The starting design is an 87-residue helical minibinder that lays its second and third helices against a polymerase nucleotidyl transferase domain-containing protein from Eubacteriales. All structures and outcomes here come from a prediction model, and real binding may differ.

Target: MRHSWKCVTNERFKNQQYIFPTQQADVLRLVQGAKNDHNVKRIIIFGSSVTAQCNPWSDIDVYFEEEKDLLHFSFAGIEAAVDFWTNFTVDEALLAEIEEKGVCVYER

Starting binder: SSEERKKKLVAEAREIIEEGYEKSDEAIAANENDEEVKKKAEILKEAVEQLEKKINKNEDTAQSVLAKGEAILAVLEQAIEEAKAAQ

In silico complex, binder last:
């Protein structure tokens, strides 16, 4: 069962309650970017940002599901370091972990 | 005015920092017997200290400090509520 928190941003996004509060503003920026990019089909947050073990300085681990393998993500305006993977770069074991434990925050 | 809005934002950021100290101490005390939650509250208190240093050094950081402080408070308040519910 996932731990949930208060939603602390002015704009809400899918499953925001499962994102550690200090990460929510940065995740919102990722979701806003995806709304303007038709190549992005899903965004799944995983790692510490979806657990109680997150701290204010944690990296954001993100999986982007893309239609085409394009290198065009911008993380300008995001305070945390972003570690990202796509359906074109992830291996089978990591993808299984992402699907099992990740939080989908955007789906087209 | 722009100056009045900046002064108000700085005051709000400093108020959030004071609340952060109060709530972090409360969360530490409420979770004395839960080492994981107590350690998290101590880490969040350190984060409040860093926000205070940031605003003291540059008041133009007030908006970022306020936003981060509110997120920290949300975590601390939840830890306090959960400790009370467990009693």

On helix 2, binder K40 hydrogen-bonds to the target backbone at A52, Q53 and C54, while binder I43, L44 and A47 cover target P56 and W57. On helix 3, binder A71 and V75 rest against the target's F20–T22 stretch. Binder S64 and K68 reach target E79, and binder A74 and Q78 meet the target's S4–K6 loop.

## Mutant 1

What happens when L44R and A47L on helix 2 join I72Q on helix 3? Predicted binding is greatly reduced, and the binder can no longer be placed reliably. L44 and A47 both lay against target P56, so added charge or bulk may disrupt that patch, though no single replacement can be blamed.

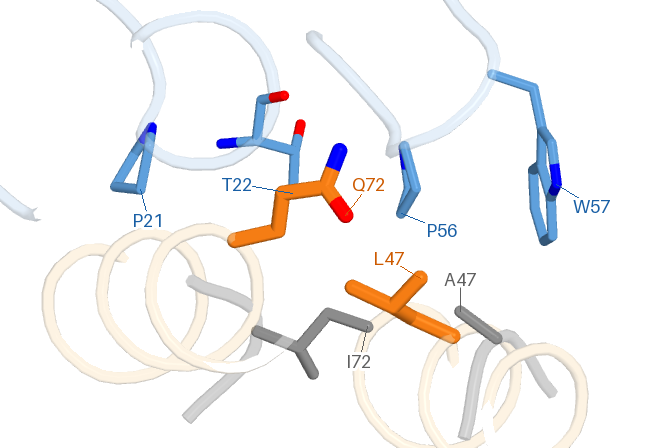
I72Q and A47L are overlaid on the earlier pose near target P21, T22, P56 and W57, with old side chains gray, new ones orange and target residues blue. The close-ups each come from a single predicted structure, whose polar contacts are dashed; some don't hold up in repeat predictions, and the text doesn't count them.

## Mutant 2

Does it matter which positive side chain helix 2 offers, as in K40R? Yes, predicted binding is improved, and this becomes the current lead. Of lysine's backbone hydrogen bonds, arginine keeps only the one to target A52, but it also lies against target W5 and F20. Its broad, flat tip plausibly suits these aromatic rings.

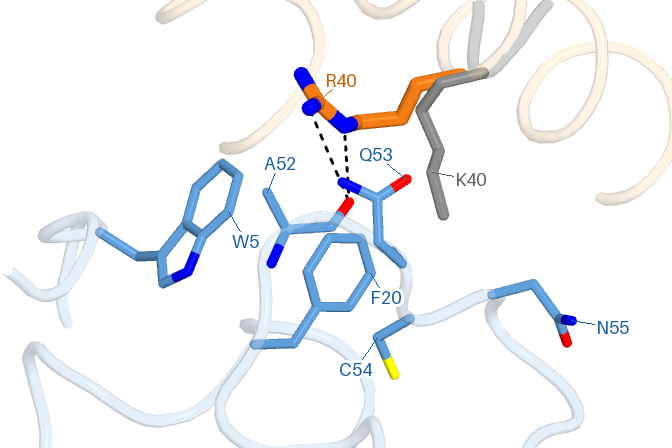
K40R is shown with target W5, F20 and A52–N55.

## Mutant 3

How does I43L on helix 2 fare with A71V and E77V on helix 3? The mutant is predicted to bind far worse. V71 reaches target V8, the salt bridge from E77 to target K6 disappears, and the binder shifts. Despite new contacts elsewhere, binder L44 and A47 leave target P56, which may account for some of the loss.

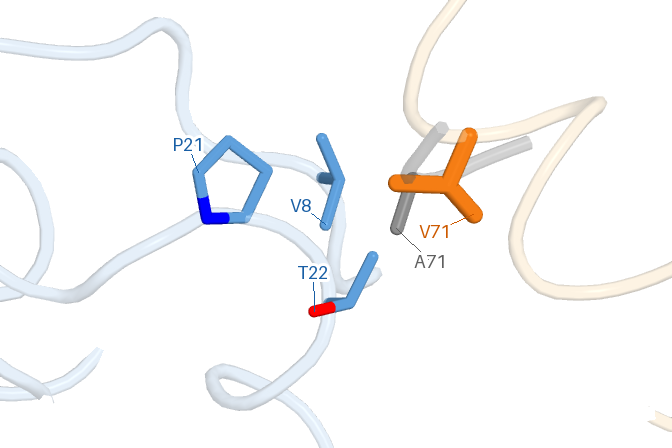
A71V is shown with target V8, P21 and T22.

## Mutant 4

What does a little more bulk on helix 2, A47V, do? Computed binding goes down sharply. Valine touches target P56 and W57 as alanine did, but binder L44 loses P56. The branched side chain probably props the helix away from a close fit.

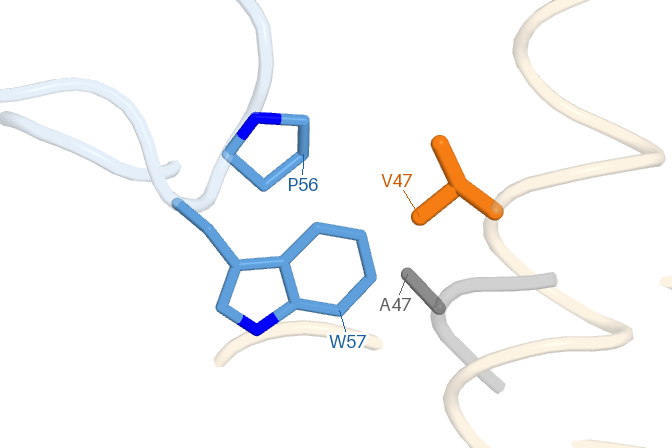
A47V is shown with target P56 and W57.

## Mutant 5

And if one polar residue replaces another on helix 3, in S64N? This is computed to be strongly unfavorable. Both side chains hydrogen-bond to target E79, but binder D60 now sits close to that glutamate, suggesting repulsion between negative charges.

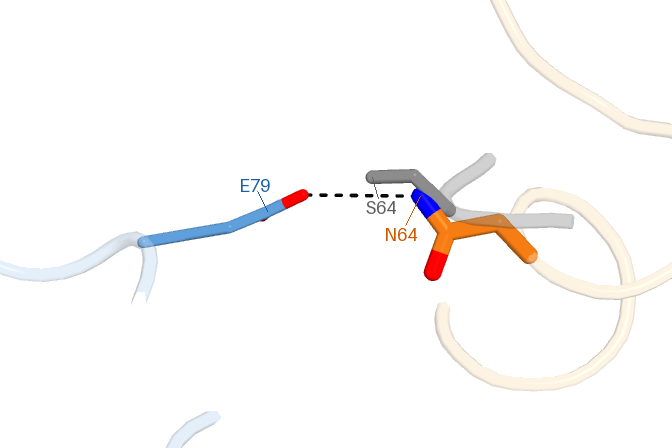
S64N is shown with target E79.

## Mutant 6

What comes of I43N and Q50I on helix 2 with K68T on helix 3? Predicted binding is reduced. I50 settles against target W57, but N43 makes no lasting contact, and the shorter T68 loses lysine's hydrogen bond to the backbone of target T22. The losses may outweigh the new nonpolar contact.

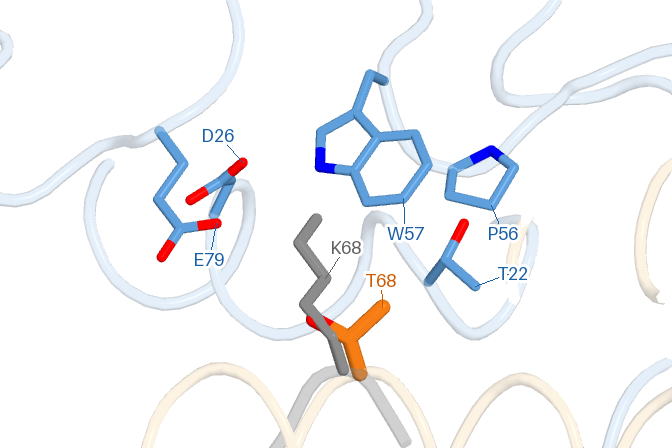
K68T is shown with target T22, D26, P56, W57 and E79.

## Mutant 7

How do R40M and L44G on helix 2 combine with E77N on helix 3? Computed binding falls steeply. M40 touches target F20 and A52 but lacks arginine's hydrogen bond and its contact with target W5. G44 gives up target P56, and N77 the salt bridge to target K6. Any of these could contribute, as could glycine's tendency to loosen helices.

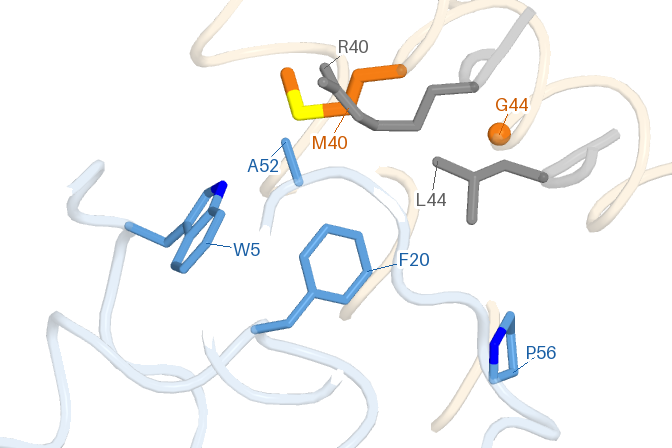
R40M and L44G are shown with target W5, F20, A52 and P56.

## Mutant 8

What about A30V on helix 1 with E35P and R40K on helix 2? This mutant is predicted to bind worse. Positions 30 and 35 stay off the target, while lysine restores its backbone bonds at the expense of target W5 and F20. That fits the earlier preference for arginine, although proline may also disturb the helix.

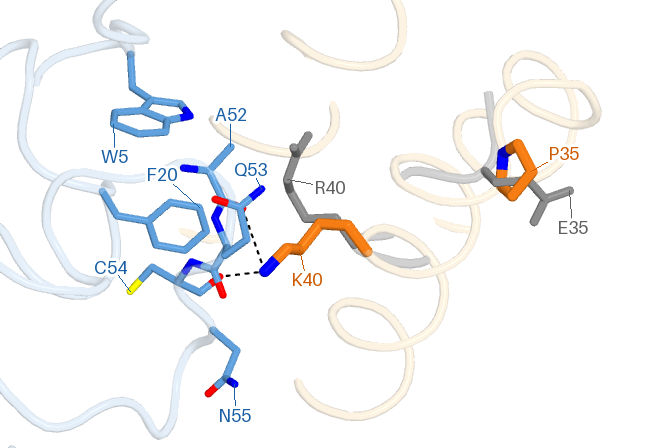
R40K and E35P are shown with target W5, F20 and A52–N55.

## Mutant 9

Where does R40K lead when paired with K68M and A74H on helix 3? Predicted binding is greatly reduced, with no dependable pose to inspect. Methionine cannot make K68's hydrogen bond to target T22, and histidine needs more room than alanine beside target K6, but these are only possible causes.

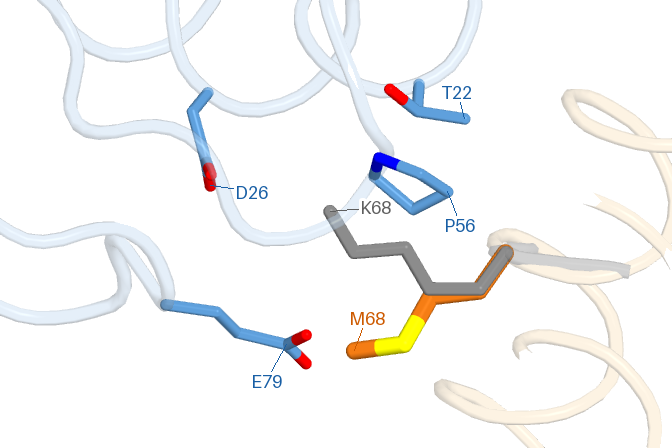
K68M is overlaid on the earlier pose near target T22, D26, P56 and E79.

## Mutant 10

What does Q78D, a shorter and acidic side chain on helix 3, change? Predicted binding is essentially unchanged, so the current lead keeps Q78. Aspartate loses the backbone bond to target S4 but still hydrogen-bonds to target H3 and touches W5, which may be enough.

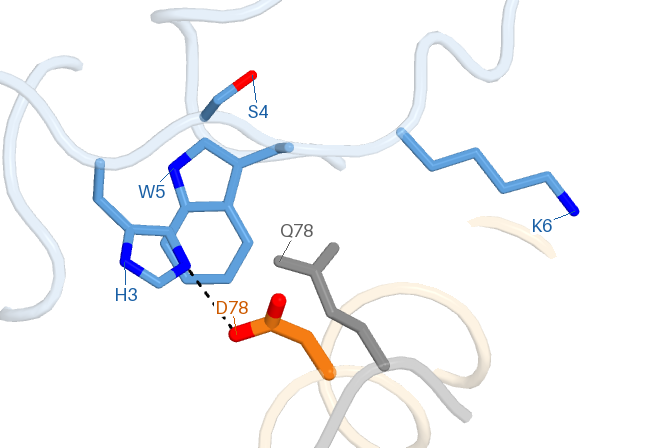
Q78D is shown with target H3, S4, W5 and K6.

## Mutant 11

What follows from one replacement per helix: E12L, L44H and E81D? Computed binding goes up, and all three join R40 in the current lead. H44 keeps leucine's contact with target P56 and adds target F20, a natural partner for a ring. Since L12 and D81 make no steady contact, histidine is the likeliest contributor, though it is not tested alone.

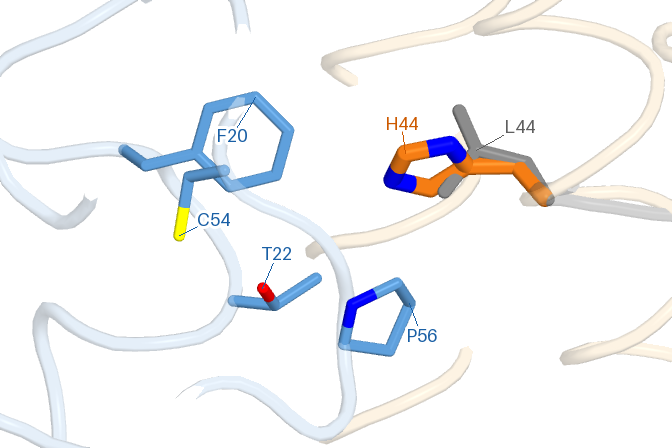
L44H is shown with target F20, T22, C54 and P56.

## Mutant 12

Does adding a negative charge to helix 2 with Q50E matter? Predicted binding stays about level, and the replacement is not kept. Either side chain only grazes target W57, so little seems to be at stake.

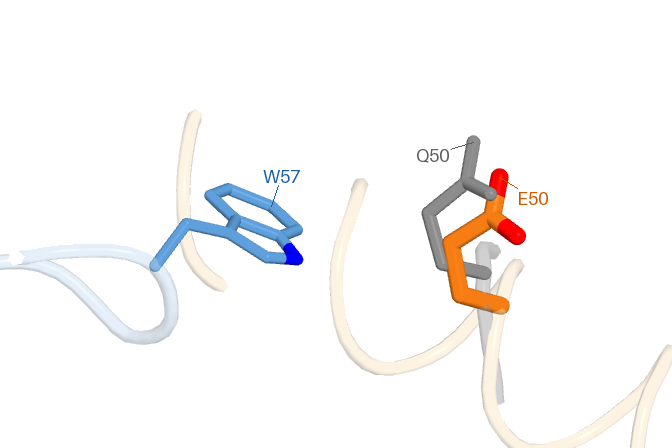
Q50E is shown with target W57.

## Mutant 13

How does a long, flexible side chain on helix 3, A71M, perform? It is computed to be highly unfavorable. Methionine meets target P21 and T22 just as alanine did, so the contacts do not explain the drop. Limited room is one possibility.

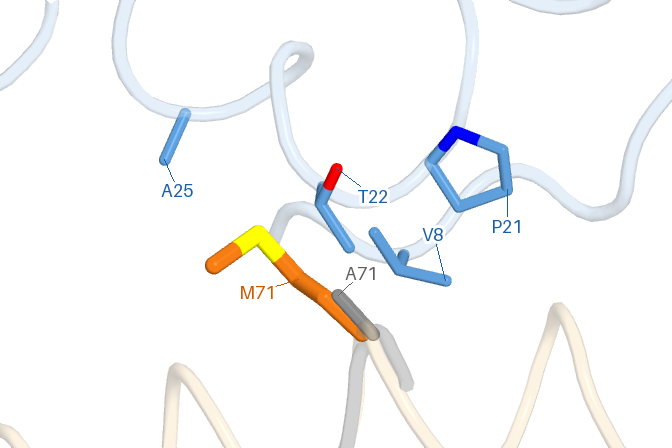
A71M is shown with target V8, P21, T22 and A25.

## Mutant 14

What if A71V on helix 3 comes with E36Y and E46P on helix 2? The design is predicted to bind far worse, and its placement becomes uncertain. The replacements remove the glutamate that hydrogen-bonded to target Q53, put proline inside a helix and enlarge position 71. Each could do harm.

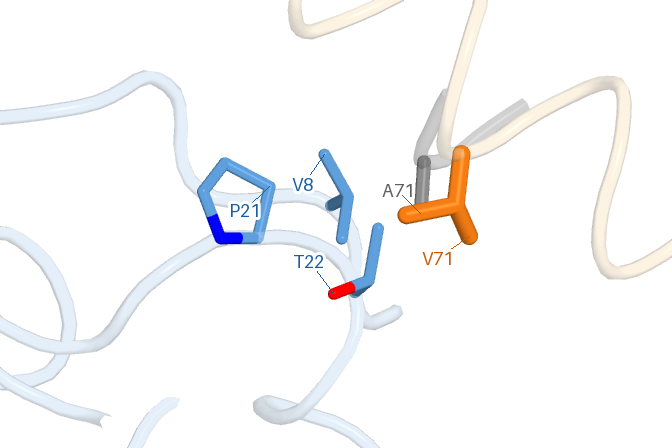
A71V is shown with target V8, P21 and T22.

## Mutant 15

What does another histidine on helix 2, I43H, bring? Computed binding is about the same, and I43 stays. Histidine retains target W57 and adds target N55, while binder A47 loses W57, so the changes may cancel.

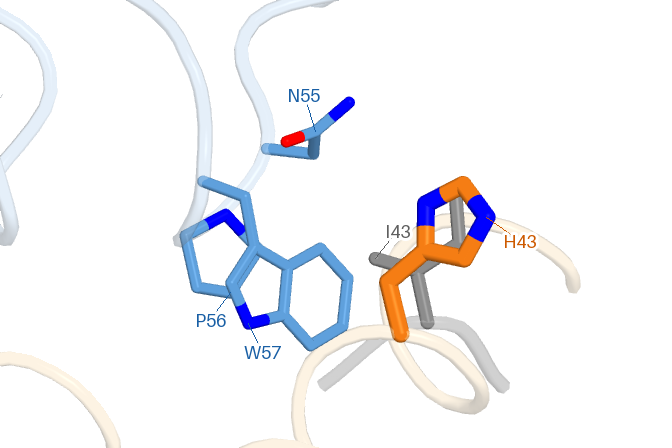
I43H is shown with target N55, P56 and W57.

## Mutant 16

What is the effect of an acidic side chain on helix 3, A67E? Predicted binding is improved, making this the current lead. Where alanine had no steady contact, glutamate lies against target A25 and forms a salt bridge with target R29. This apparently outweighs the nearby negative charge of target D26 and the loss of bonds from binder R40 and K68 to target A52 and E79, respectively. Binder D81 also gains a salt bridge to target K6.

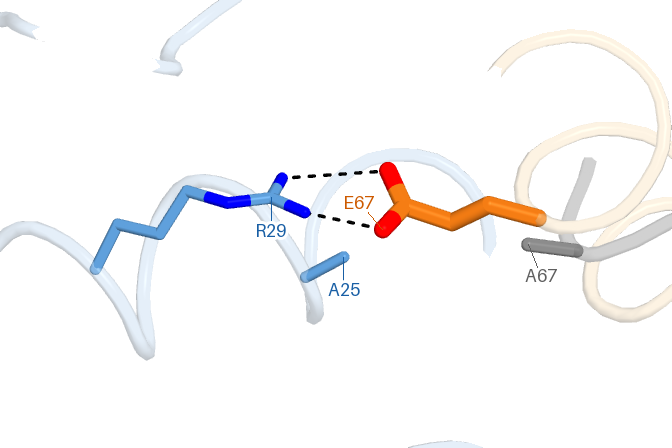
A67E is shown with target A25 and R29.

## The resulting design

Mutant 16 is the best overall. It carries E12L, K40R, L44H, A67E and E81D, has a confidently modelled interface, and is predicted to bind far better than the start.

Final binder: SSEERKKKLVALAREIIEEGYEKSDEAIAANENDEEVKKRAEIHKEAVEQLEKKINKNEDTAQSVLEKGEAILAVLEQAIDEAKAAQ

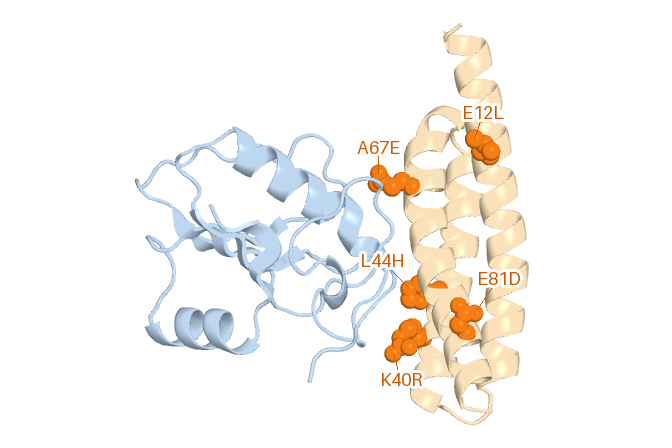
The final complex shows the target in pale blue and the binder in pale orange, with side chains that differ from the start as orange spheres.

On helix 2, the predictions favor flat side chains against the target's aromatic residues: arginine at binder position 40 for target W5 and F20, and probably histidine at 44 for target F20 and P56. They favor alanine at binder positions 47 and 71, facing target P56–W57 and P21–T22, with nonpolar V75 retained against target F20 and P21. Around this core, they favor serine at 64 for target E79 and glutamate at 67 for target R29. Binder K68 bonds to target T22, and binder E77 and D81 pair with target K6, though none is tested alone.

Binder positions 43, 50 and 78 tolerate the single replacements tried. The predictions argue against enlarging positions 47, 64 or 71 and, less certainly, against putting glycine or proline in helix 2 or removing the charged side chains at 68 and 77.